Target, a DUF3846 domain-containing protein from unclassified Caudoviricetes: MTAQAKLLVVQPDGTAEVSTMNTDLATLKGIVGGFLEGLYAGDETFLLFNEEGKLKSLEPNHAADLVAADLVARNLGMKIAPWDVLAGPVIFCSVDEEGETRDVPGIALYAAAQLGLNLIEK

Starting nanobody, numbered sequentially along the chain: QVQLVESGGGLVQAGGSLRLSCAASGRTSSIFFMGWFRQAPGKEREFVAAILLKKAKPYYADSVKGRFTISRDNAKNTVYLQMNSLKPEDTAVYYCAASLSPRFSRGEGGWDYWGQGTQVTVSS

Computed backbone of the complex, before any changes:
């Protein structure tokens, strides 16, 4: 049984889409173009992206970086991001107590919008 | 600055269970993730499970999902790996690892501290 969740997907070109989709591993891997790696951005927000994005020369995702940096600064007090750069498509979501991907938190959507991303509902 | 000590390894029959423990000491408040890797003879060290300590959010390798459960006791700075339905291919040295980064990685290069390892042997 495949669960669905409302996810924010930010592309390297800055395209930001919010839509409800299946959260099975194959779907998520299809979005990022490979095996998933995660980043905890504080509170309930998680980011999923391609584990090998830099090795595969995927395009830097500066829009996702800005949102992630803002979230870790406000939620975790981290002034300097402990990652280099996110590459390729990035999924913003949450993770439940069983490790399953769930709805993107409102704070992540708010941060993205406040930082100037045009969130397109699908 | 962080020390990790594993325990609970041993010899067990196929189908059996074991529970591994990893106690962290030192500057444990800086840890975001604790997890387990394993290495079978002649193979590279591979990811098994991890947990985000602050929220108790677990992550599993596909090969162990449904059979292994990672959990934590923050009061004791300890994580546990409950291994059920063990198979001979689970035989390996299991290493506890800790990461000071909010970035979760399946690769061993993303982890800052490691334990000495504990042997798990699953006989047929």
């Amino acid at each position: 049984m495949t669960a669905q969740a409302k996810l924010l997907v930010v592309q390297p070109d800055g395209t930001a889409e919010v839509s409800t989709m299946n959260t099975d591993l194959a779907t998520l891997k299809g979005i990022v173009g490979g095996f998933l790696e995660g980043l905890y951005a504080g509170d309930e927000t998680f980011l999923l992206f391609n584990e090998e994005g830099k090795l595969k020369s995927l395009e830097p995702n500066h829009a996702a970086d800005l949102v992630a940096a803002d979230l870790v600064a406000r939620n975790l007090g981290m002034k300097i991001a402990p990652w280099d750069v996110l590459a390729g498509p990035v999924i913003f979501c949450s993770v439940d107590e069983e490790g399953e991907t769930r709805d993107v938190p409102g704070i992540a959507l708010y941060a993205a919008a406040q930082l100037g991303l045009n969130l397109i509902e699908k | 600055q962080v020390q990790l000590v594993e325990s609970g390894g041993g010899l067990v029959q196929a189908g059996g269970s074991l529970r591994l423990s990893c106690a962290a000491s030192g500057r444990t408040s800086s840890i975001f993730f604790m997890g387990w890797f394993r290495q079978a003879p002649g193979k590279e060290r591979e990811f098994v499970a991890a947990i985000l300590l602050k929220k108790a959010k677990p992550y599993y390798a596909d090969s162990v999902k449904g059979r292994f459960t990672i959990s934590r006791d923050n009061a004791k700075n300890t994580v546990y790996l409950q291994m059920n339905s063990l198979k001979p291919e689970d035989t390996a040295v299991y290493y506890c690892a800790a990461s000071l980064s909010p970035r979760f990685s399946r690769g061993e290069g993303g982890w800052d501290y490691w334990g000495q390892g504990t042997q798990v042997t699953v006989s047929s």

All structures and binding outcomes here are computed predictions, not measurements.

## Round 1: Arg103

Is the nanobody a stronger binder with leucine in place of Arg103, in CDR3?

Prediction: No, it is weaker, and the starting design stays. Arg103 forms a salt bridge with the target's Glu37 and rests against its Phe49. The variant has no reliable pose, but leucine cannot pair with an acid, which may explain the loss.

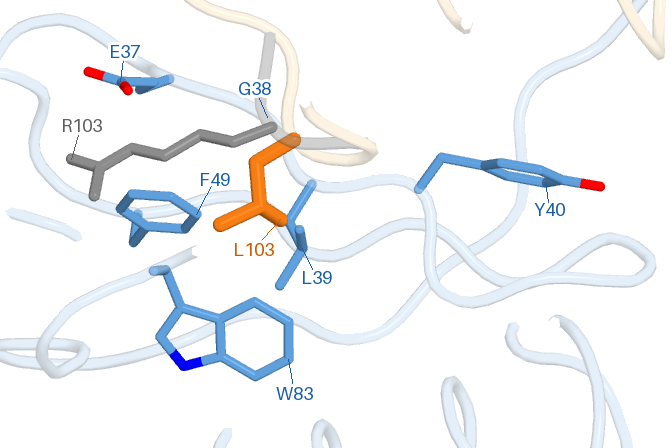
Leucine (orange) in place of Arg103 (gray), overlaid on the earlier pose, with target residues including Glu37 and Phe49 in blue. Here and below, any dashes link polar atoms that lie close in one sampled model; the text follows the consensus of the predictions, so the two can differ.

## Round 2: Lys57

Would passing over arginine in place of Lys57, in CDR2, mean missing a better binder?

Prediction: Yes, it binds better and becomes the running best. Arginine keeps lysine's salt bridge to target Glu44, along with its packing and backbone hydrogen bond at Val95. It also reaches target Phe46, Asp96 and Glu97, so its broader tip probably adds contact without sacrificing charge.

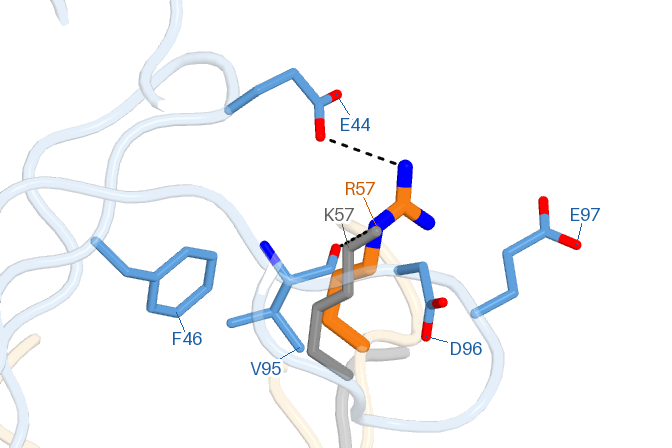
Arginine in place of Lys57, with target Glu44, Phe46, Val95, Asp96 and Glu97.

## Round 3: Pro58

Is binding preserved with tyrosine in place of Pro58, in CDR2?

Prediction: No, it is reduced, so proline stays. Pro58 lies against target Glu97, Glu98 and Gly99. The variant cannot be placed with confidence, though a bulky ring may fit this stretch less well than compact, rigid proline.

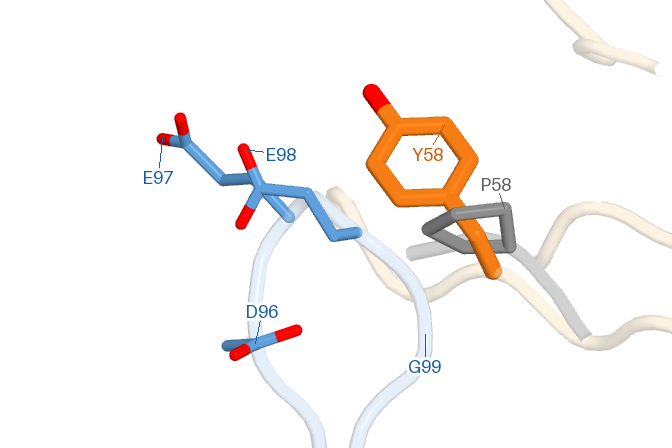
Tyrosine in place of Pro58, overlaid on the earlier pose, with target Glu97, Glu98 and Gly99.

## Round 4: Leu52

Would a variant with glycine in place of Leu52, in CDR2, outcompete the running best?

Prediction: No, it would plausibly lose by a wide margin, and leucine stays. Leu52 nestles against target Tyr40 and Phe46. No dependable pose emerges, but glycine presumably removes that hydrophobic contact and may loosen the loop.

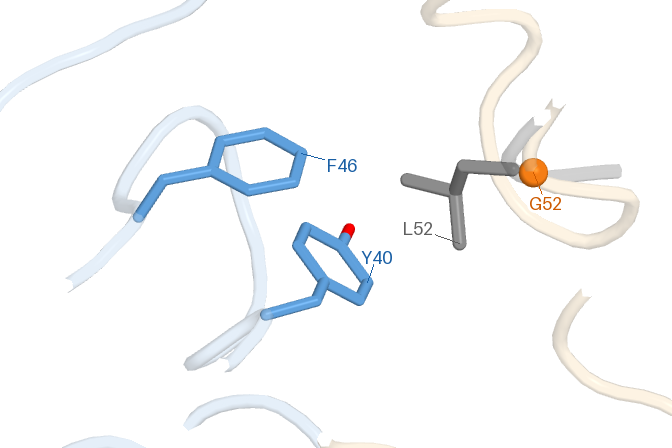
Glycine in place of Leu52, overlaid on the earlier pose, with target Tyr40 and Phe46.

## Round 5: Arg57

Is phenylalanine in place of Arg57, in CDR2, an improvement over the running best?

Prediction: No, it is a step backward, and arginine stays. The variant's pose is uncertain. Phenylalanine's side chain can supply neither the salt bridge to target Glu44 nor the hydrogen bond to the Val95 backbone, a likely reason for the decline.

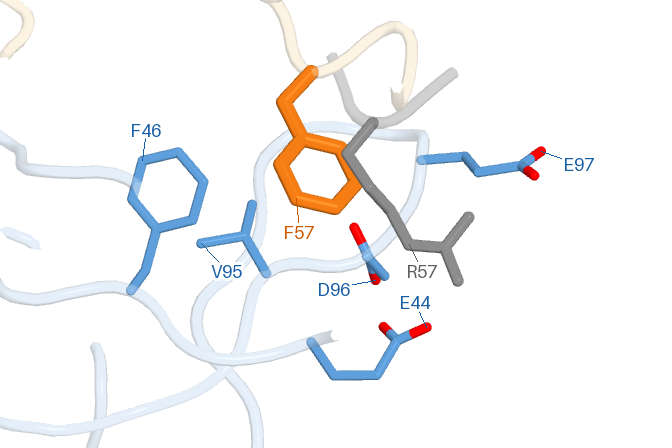
Phenylalanine in place of Arg57, with target Glu44, Phe46 and Val95.

## Round 6: Arg106

Is tyrosine in place of Arg106, in CDR3, a gain, a loss or neutral for binding?

Prediction: A large gain, and the new running best. Arginine only grazes target Leu36 and Glu51. Tyrosine settles against target Leu25, Leu36, Glu37 and Leu48, and its backbone hydrogen-bonds to that of Leu36. This leucine-rich patch appears to suit an aromatic ring better than a charge.

Elsewhere, binder Asp62 gains a hydrogen bond to the target's Leu25 backbone and meets the like-charged Asp24. Binder Phe32 loses contact with target Tyr40 and Leu76, as does binder Leu52 with target Phe46.

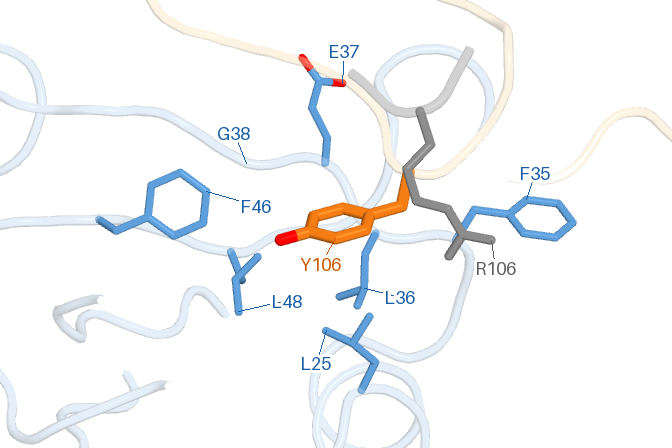
Tyrosine in place of Arg106, with target Leu25, Leu36, Glu37 and Leu48.

## Round 7: Ser105

Does glutamate in place of Ser105, in CDR3, make a stronger binder?

Prediction: No, a much weaker one, so serine stays. Ser105 hydrogen-bonds to target Glu51. Glutamate gives up that bond and sits against target Glu37, where the two negative charges probably repel each other.

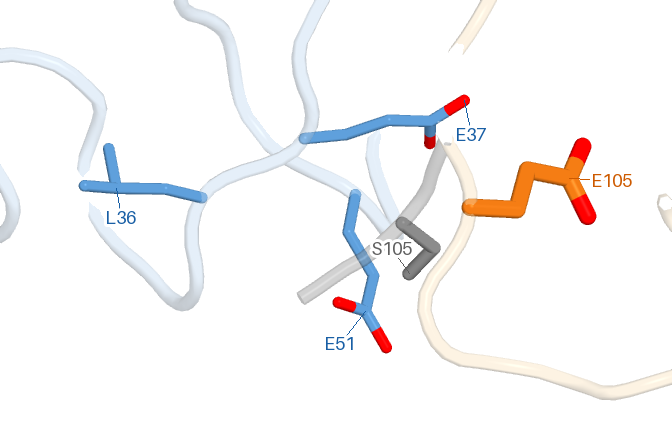
Glutamate in place of Ser105, with target Leu36, Glu37 and Glu51.

## Round 8: Gly107 and Glu108

Would skipping the CDR3 variant with serine in place of Gly107 and glycine in place of Glu108 mean missing a better binder?

Prediction: Yes, it binds better, and both substitutions carry forward. Gly107 only skims target Leu36 and Glu51, whereas serine hydrogen-bonds to Glu51. Position 108 makes no lasting contact either way, though shedding an acid may help against this acidic surface. Binder Arg103 loses contact with target Trp83. Neither substitution is tested alone, so the credit cannot be divided.

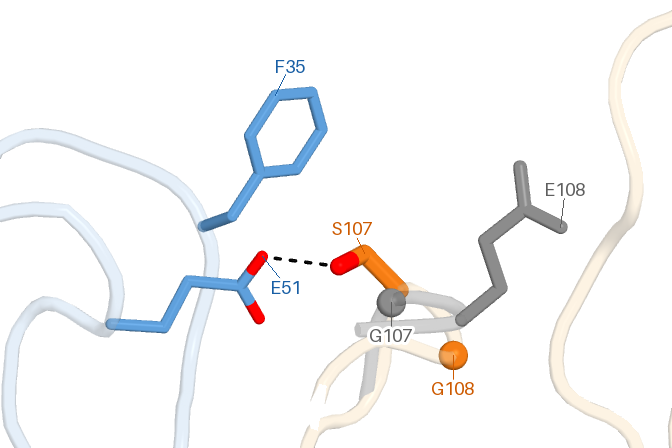
Serine in place of Gly107 and glycine in place of Glu108, with target Phe35 and Glu51.

## Round 9: Tyr59

Does binding hold up with phenylalanine in place of Tyr59, in CDR2?

Prediction: No, it is reduced, and tyrosine stays. Both rings touch target Phe46 and Val95, so the local contacts do not explain why the hydroxyl matters. Farther away, binder Phe33 and Leu52 gain contact with target Phe46, while binder Tyr60 and Asp62 part from target Gly99 and Asp24, respectively.

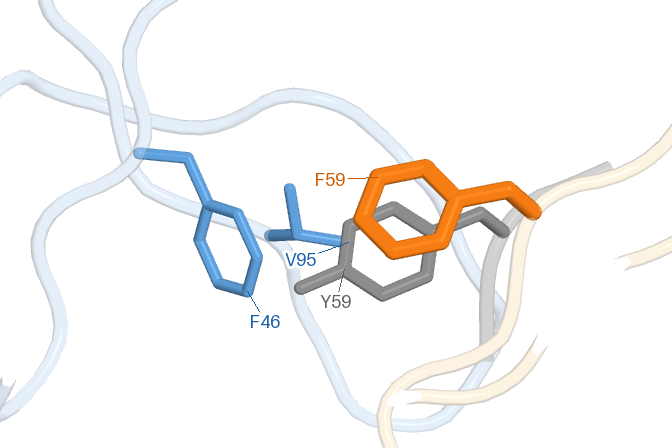
Phenylalanine in place of Tyr59, with target Phe46 and Val95.

## Round 10: Phe104 and Tyr106

Would a CDR3 variant with arginine in place of Phe104 and leucine in place of Tyr106 outcompete the running best?

Prediction: No, it would plausibly lose badly, and neither substitution is kept. Phe104 touches target Phe46 and shares a backbone hydrogen bond with Gly38, while binder Tyr106 covers the leucine patch. Losing both rings may strip away hydrophobic contact, but there is no trustworthy pose, and this round cannot separate the two effects.

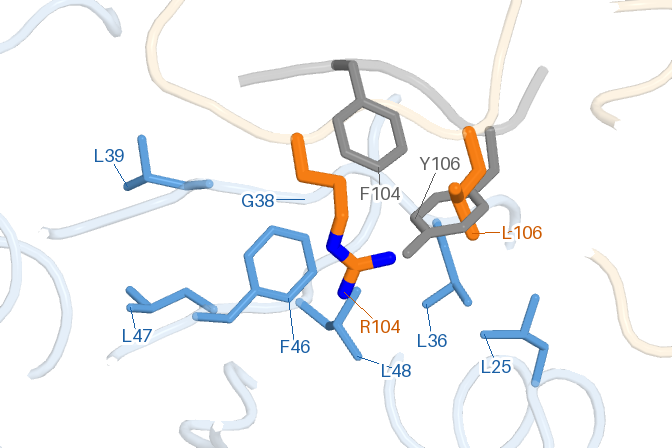
Arginine in place of Phe104 and leucine in place of Tyr106, overlaid on the earlier pose, with target Leu25, Leu36, Gly38, Phe46 and Leu48.

## Round 11: Pro58 and Tyr106

Do threonine in place of Pro58, in CDR2, and arginine in place of Tyr106, in CDR3, together improve on the running best?

Prediction: No, they are a large step backward, and both are discarded. The variant has no reliable pose. Restoring arginine undoes the gain of round 6, which could account for much of the drop. The cost of removing proline from beside target Glu97 to Gly99 is not isolated here.

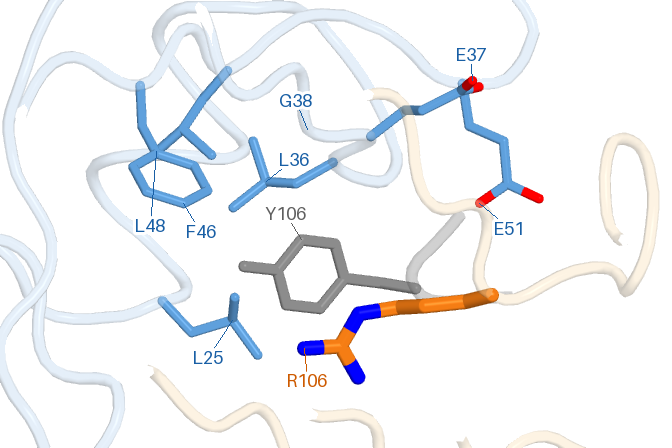
Arginine in place of Tyr106, with target Leu25, Leu36, Leu48 and Glu51.

## Round 12: Arg57

In the current running best, is phenylalanine in place of CDR2's Arg57 a gain, a loss or neutral?

Prediction: A large loss, so arginine stays. This time the ring can be placed, against target Tyr40, Glu44 and Val95. That packing apparently cannot repay the lost salt bridge to Glu44 and hydrogen bond to the Val95 backbone.

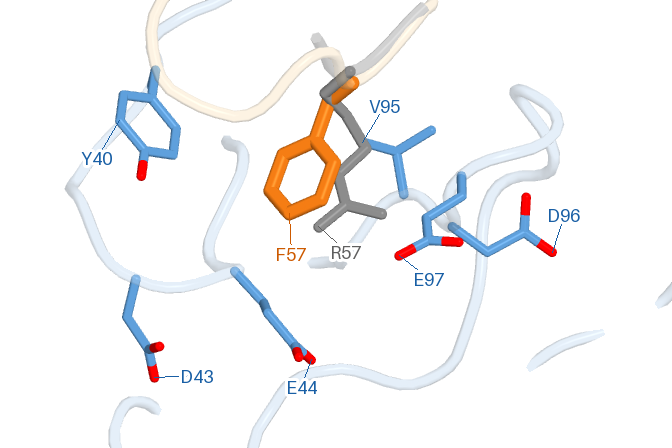
Phenylalanine in place of Arg57, with target Tyr40, Glu44 and Val95.

## Round 13: Pro58

Is the variant with serine in place of Pro58, in CDR2, a stronger binder?

Prediction: No, it is far weaker, and proline stays. Serine makes a backbone hydrogen bond with target Gly99 but loses proline's packing along Glu97 to Gly99. Binder Arg57 gains a salt bridge to target Glu97 and no longer rests on Val95. Since tyrosine also falls short, proline's shape and stiffness seem to matter more than added polar bonds.

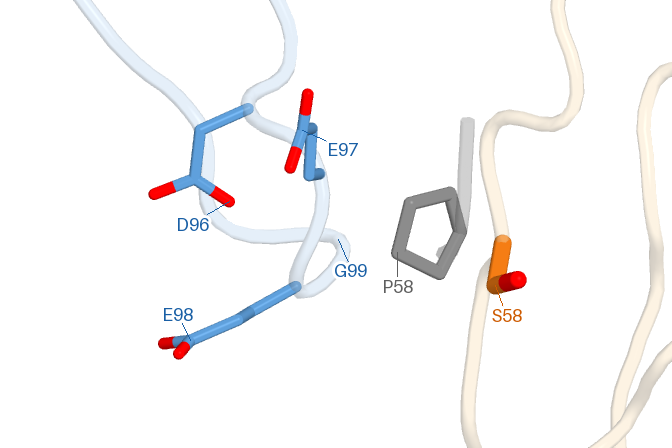
Serine in place of Pro58, with target Glu97, Glu98 and Gly99.

## Round 14: Leu52

Would leaving out serine in place of Leu52, in CDR2, mean missing a better binder?

Prediction: No, binding declines, so leucine stays. Leu52 leans on target Tyr40, whereas serine finds no stable partner. Binder Arg57 again trades packing on target Val95 for a salt bridge to Glu97. As with glycine, the likely cost is lost hydrophobic bulk.

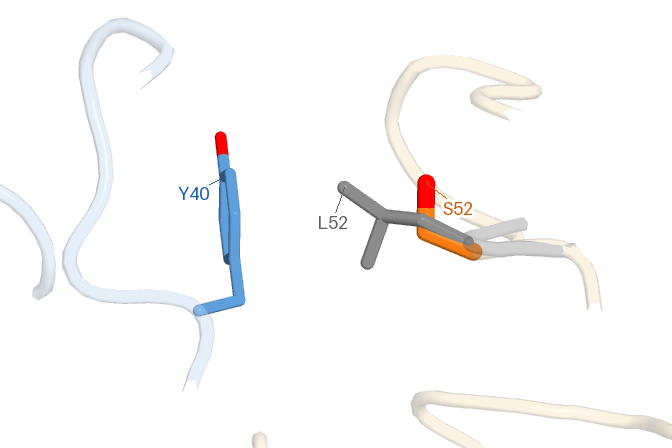
Serine in place of Leu52, with target Tyr40.

## Round 15: Tyr106

Is binding preserved with leucine in place of Tyr106, in CDR3, as the only substitution?

Prediction: No, it is sharply reduced, and tyrosine stays. Leucine merely brushes target Leu36 and Glu51, losing the broad packing and the backbone hydrogen bond to Leu36. Hydrophobicity alone seems insufficient without the ring's reach and flat face. This substitution could explain round 10 by itself, leaving the effect of arginine at binder position 104 unknown.

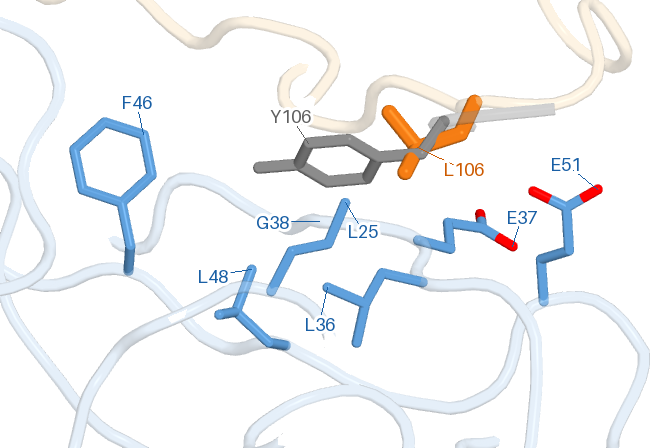
Leucine in place of Tyr106, with target Leu25, Leu36, Leu48 and Glu51.

## Round 16: Arg103 and Tyr106

Would a CDR3 variant with lysine in place of Arg103 and methionine in place of Tyr106 outcompete the running best?

Prediction: No, it would plausibly fall far behind, and neither substitution is kept. Lysine retains the salt bridge to target Glu37 and contact with Leu39, but loses arginine's hydrogen bond to the Pro82 backbone. Methionine leaves the leucine patch, making only a backbone hydrogen bond to target Glu51. Earlier rounds point toward the missing tyrosine, though either change may contribute.

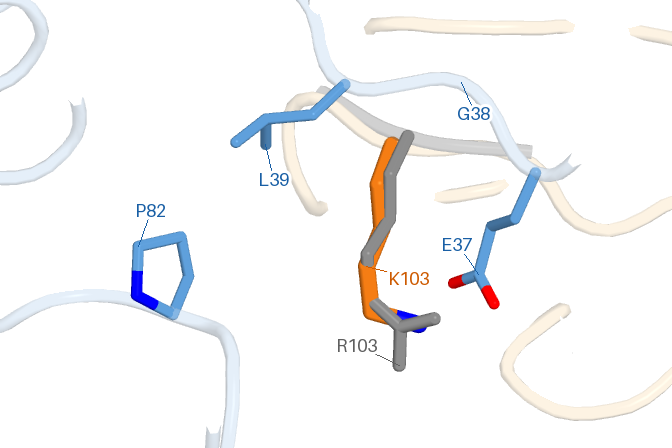
Lysine in place of Arg103, with target Glu37, Leu39 and Pro82.

## Round 17: Arg57

Does tyrosine in place of Arg57, in CDR2, improve on the running best?

Prediction: No, it is a step backward, and arginine stays. Tyrosine lies against target Tyr40, Val95 and Glu97, but reproduces neither the Glu44 salt bridge nor the hydrogen bond to Val95. As with phenylalanine, a ring seems a poor substitute for positive charge here.

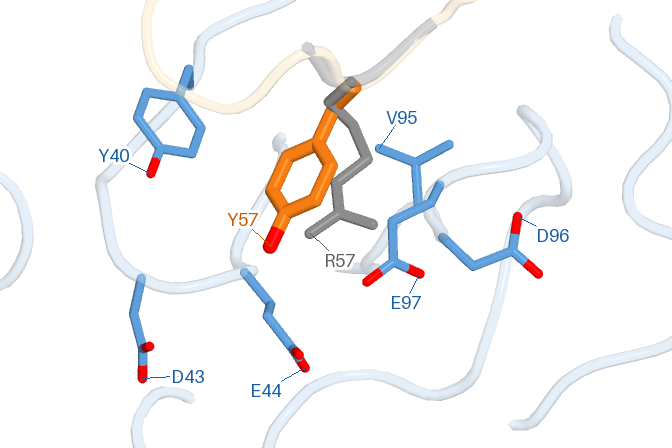
Tyrosine in place of Arg57, with target Tyr40, Glu44, Val95 and Glu97.

## The overall best

The design from round 8 is predicted to bind far better than the start. It carries arginine in place of Lys57, tyrosine in place of Arg106, serine in place of Gly107 and glycine in place of Glu108.

Final sequence: QVQLVESGGGLVQAGGSLRLSCAASGRTSSIFFMGWFRQAPGKEREFVAAILLKKARPYYADSVKGRFTISRDNAKNTVYLQMNSLKPEDTAVYYCAASLSPRFSYSGGGWDYWGQGTQVTVSS

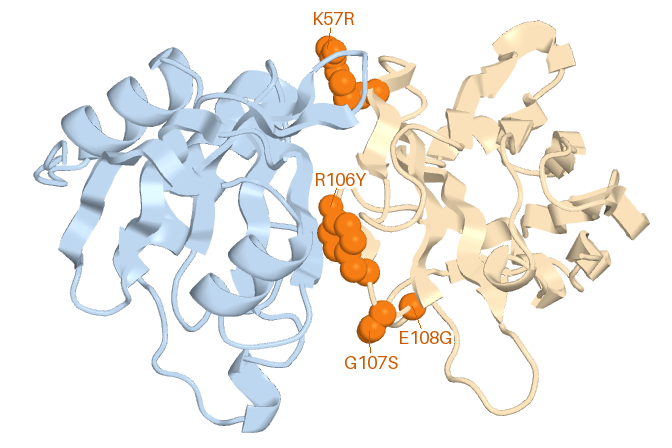
The whole final complex, with the target pale blue, the binder pale orange and the side chains that differ from the start as orange spheres.

## What does this target want from a binder?

The predictions favor an interface carried by CDR2 and CDR3, pairing positive charges with the target's acids and well-fitting side chains with its hydrophobic patches. In CDR3, that means tyrosine at 106 against target Leu25, Leu36 and Leu48, arginine at 103 for target Glu37, and a small hydrogen-bonding serine at 105 for target Glu51. Serine at 107 and glycine at 108 are favored as a pair.

In CDR2, they favor arginine at 57 for target Glu44 and the Val95 backbone, leucine at 52 against target Tyr40, proline at 58 along target Glu97 to Gly99, and tyrosine over phenylalanine at 59. Binder Lys55, Lys65, Pro102 and Phe104 also make modelled contacts, but none is varied alone.

The predictions argue against an acid at 105, uncharged replacements at 57 or 103, small residues at 52, and giving up either the proline at 58 or the tyrosine at 106.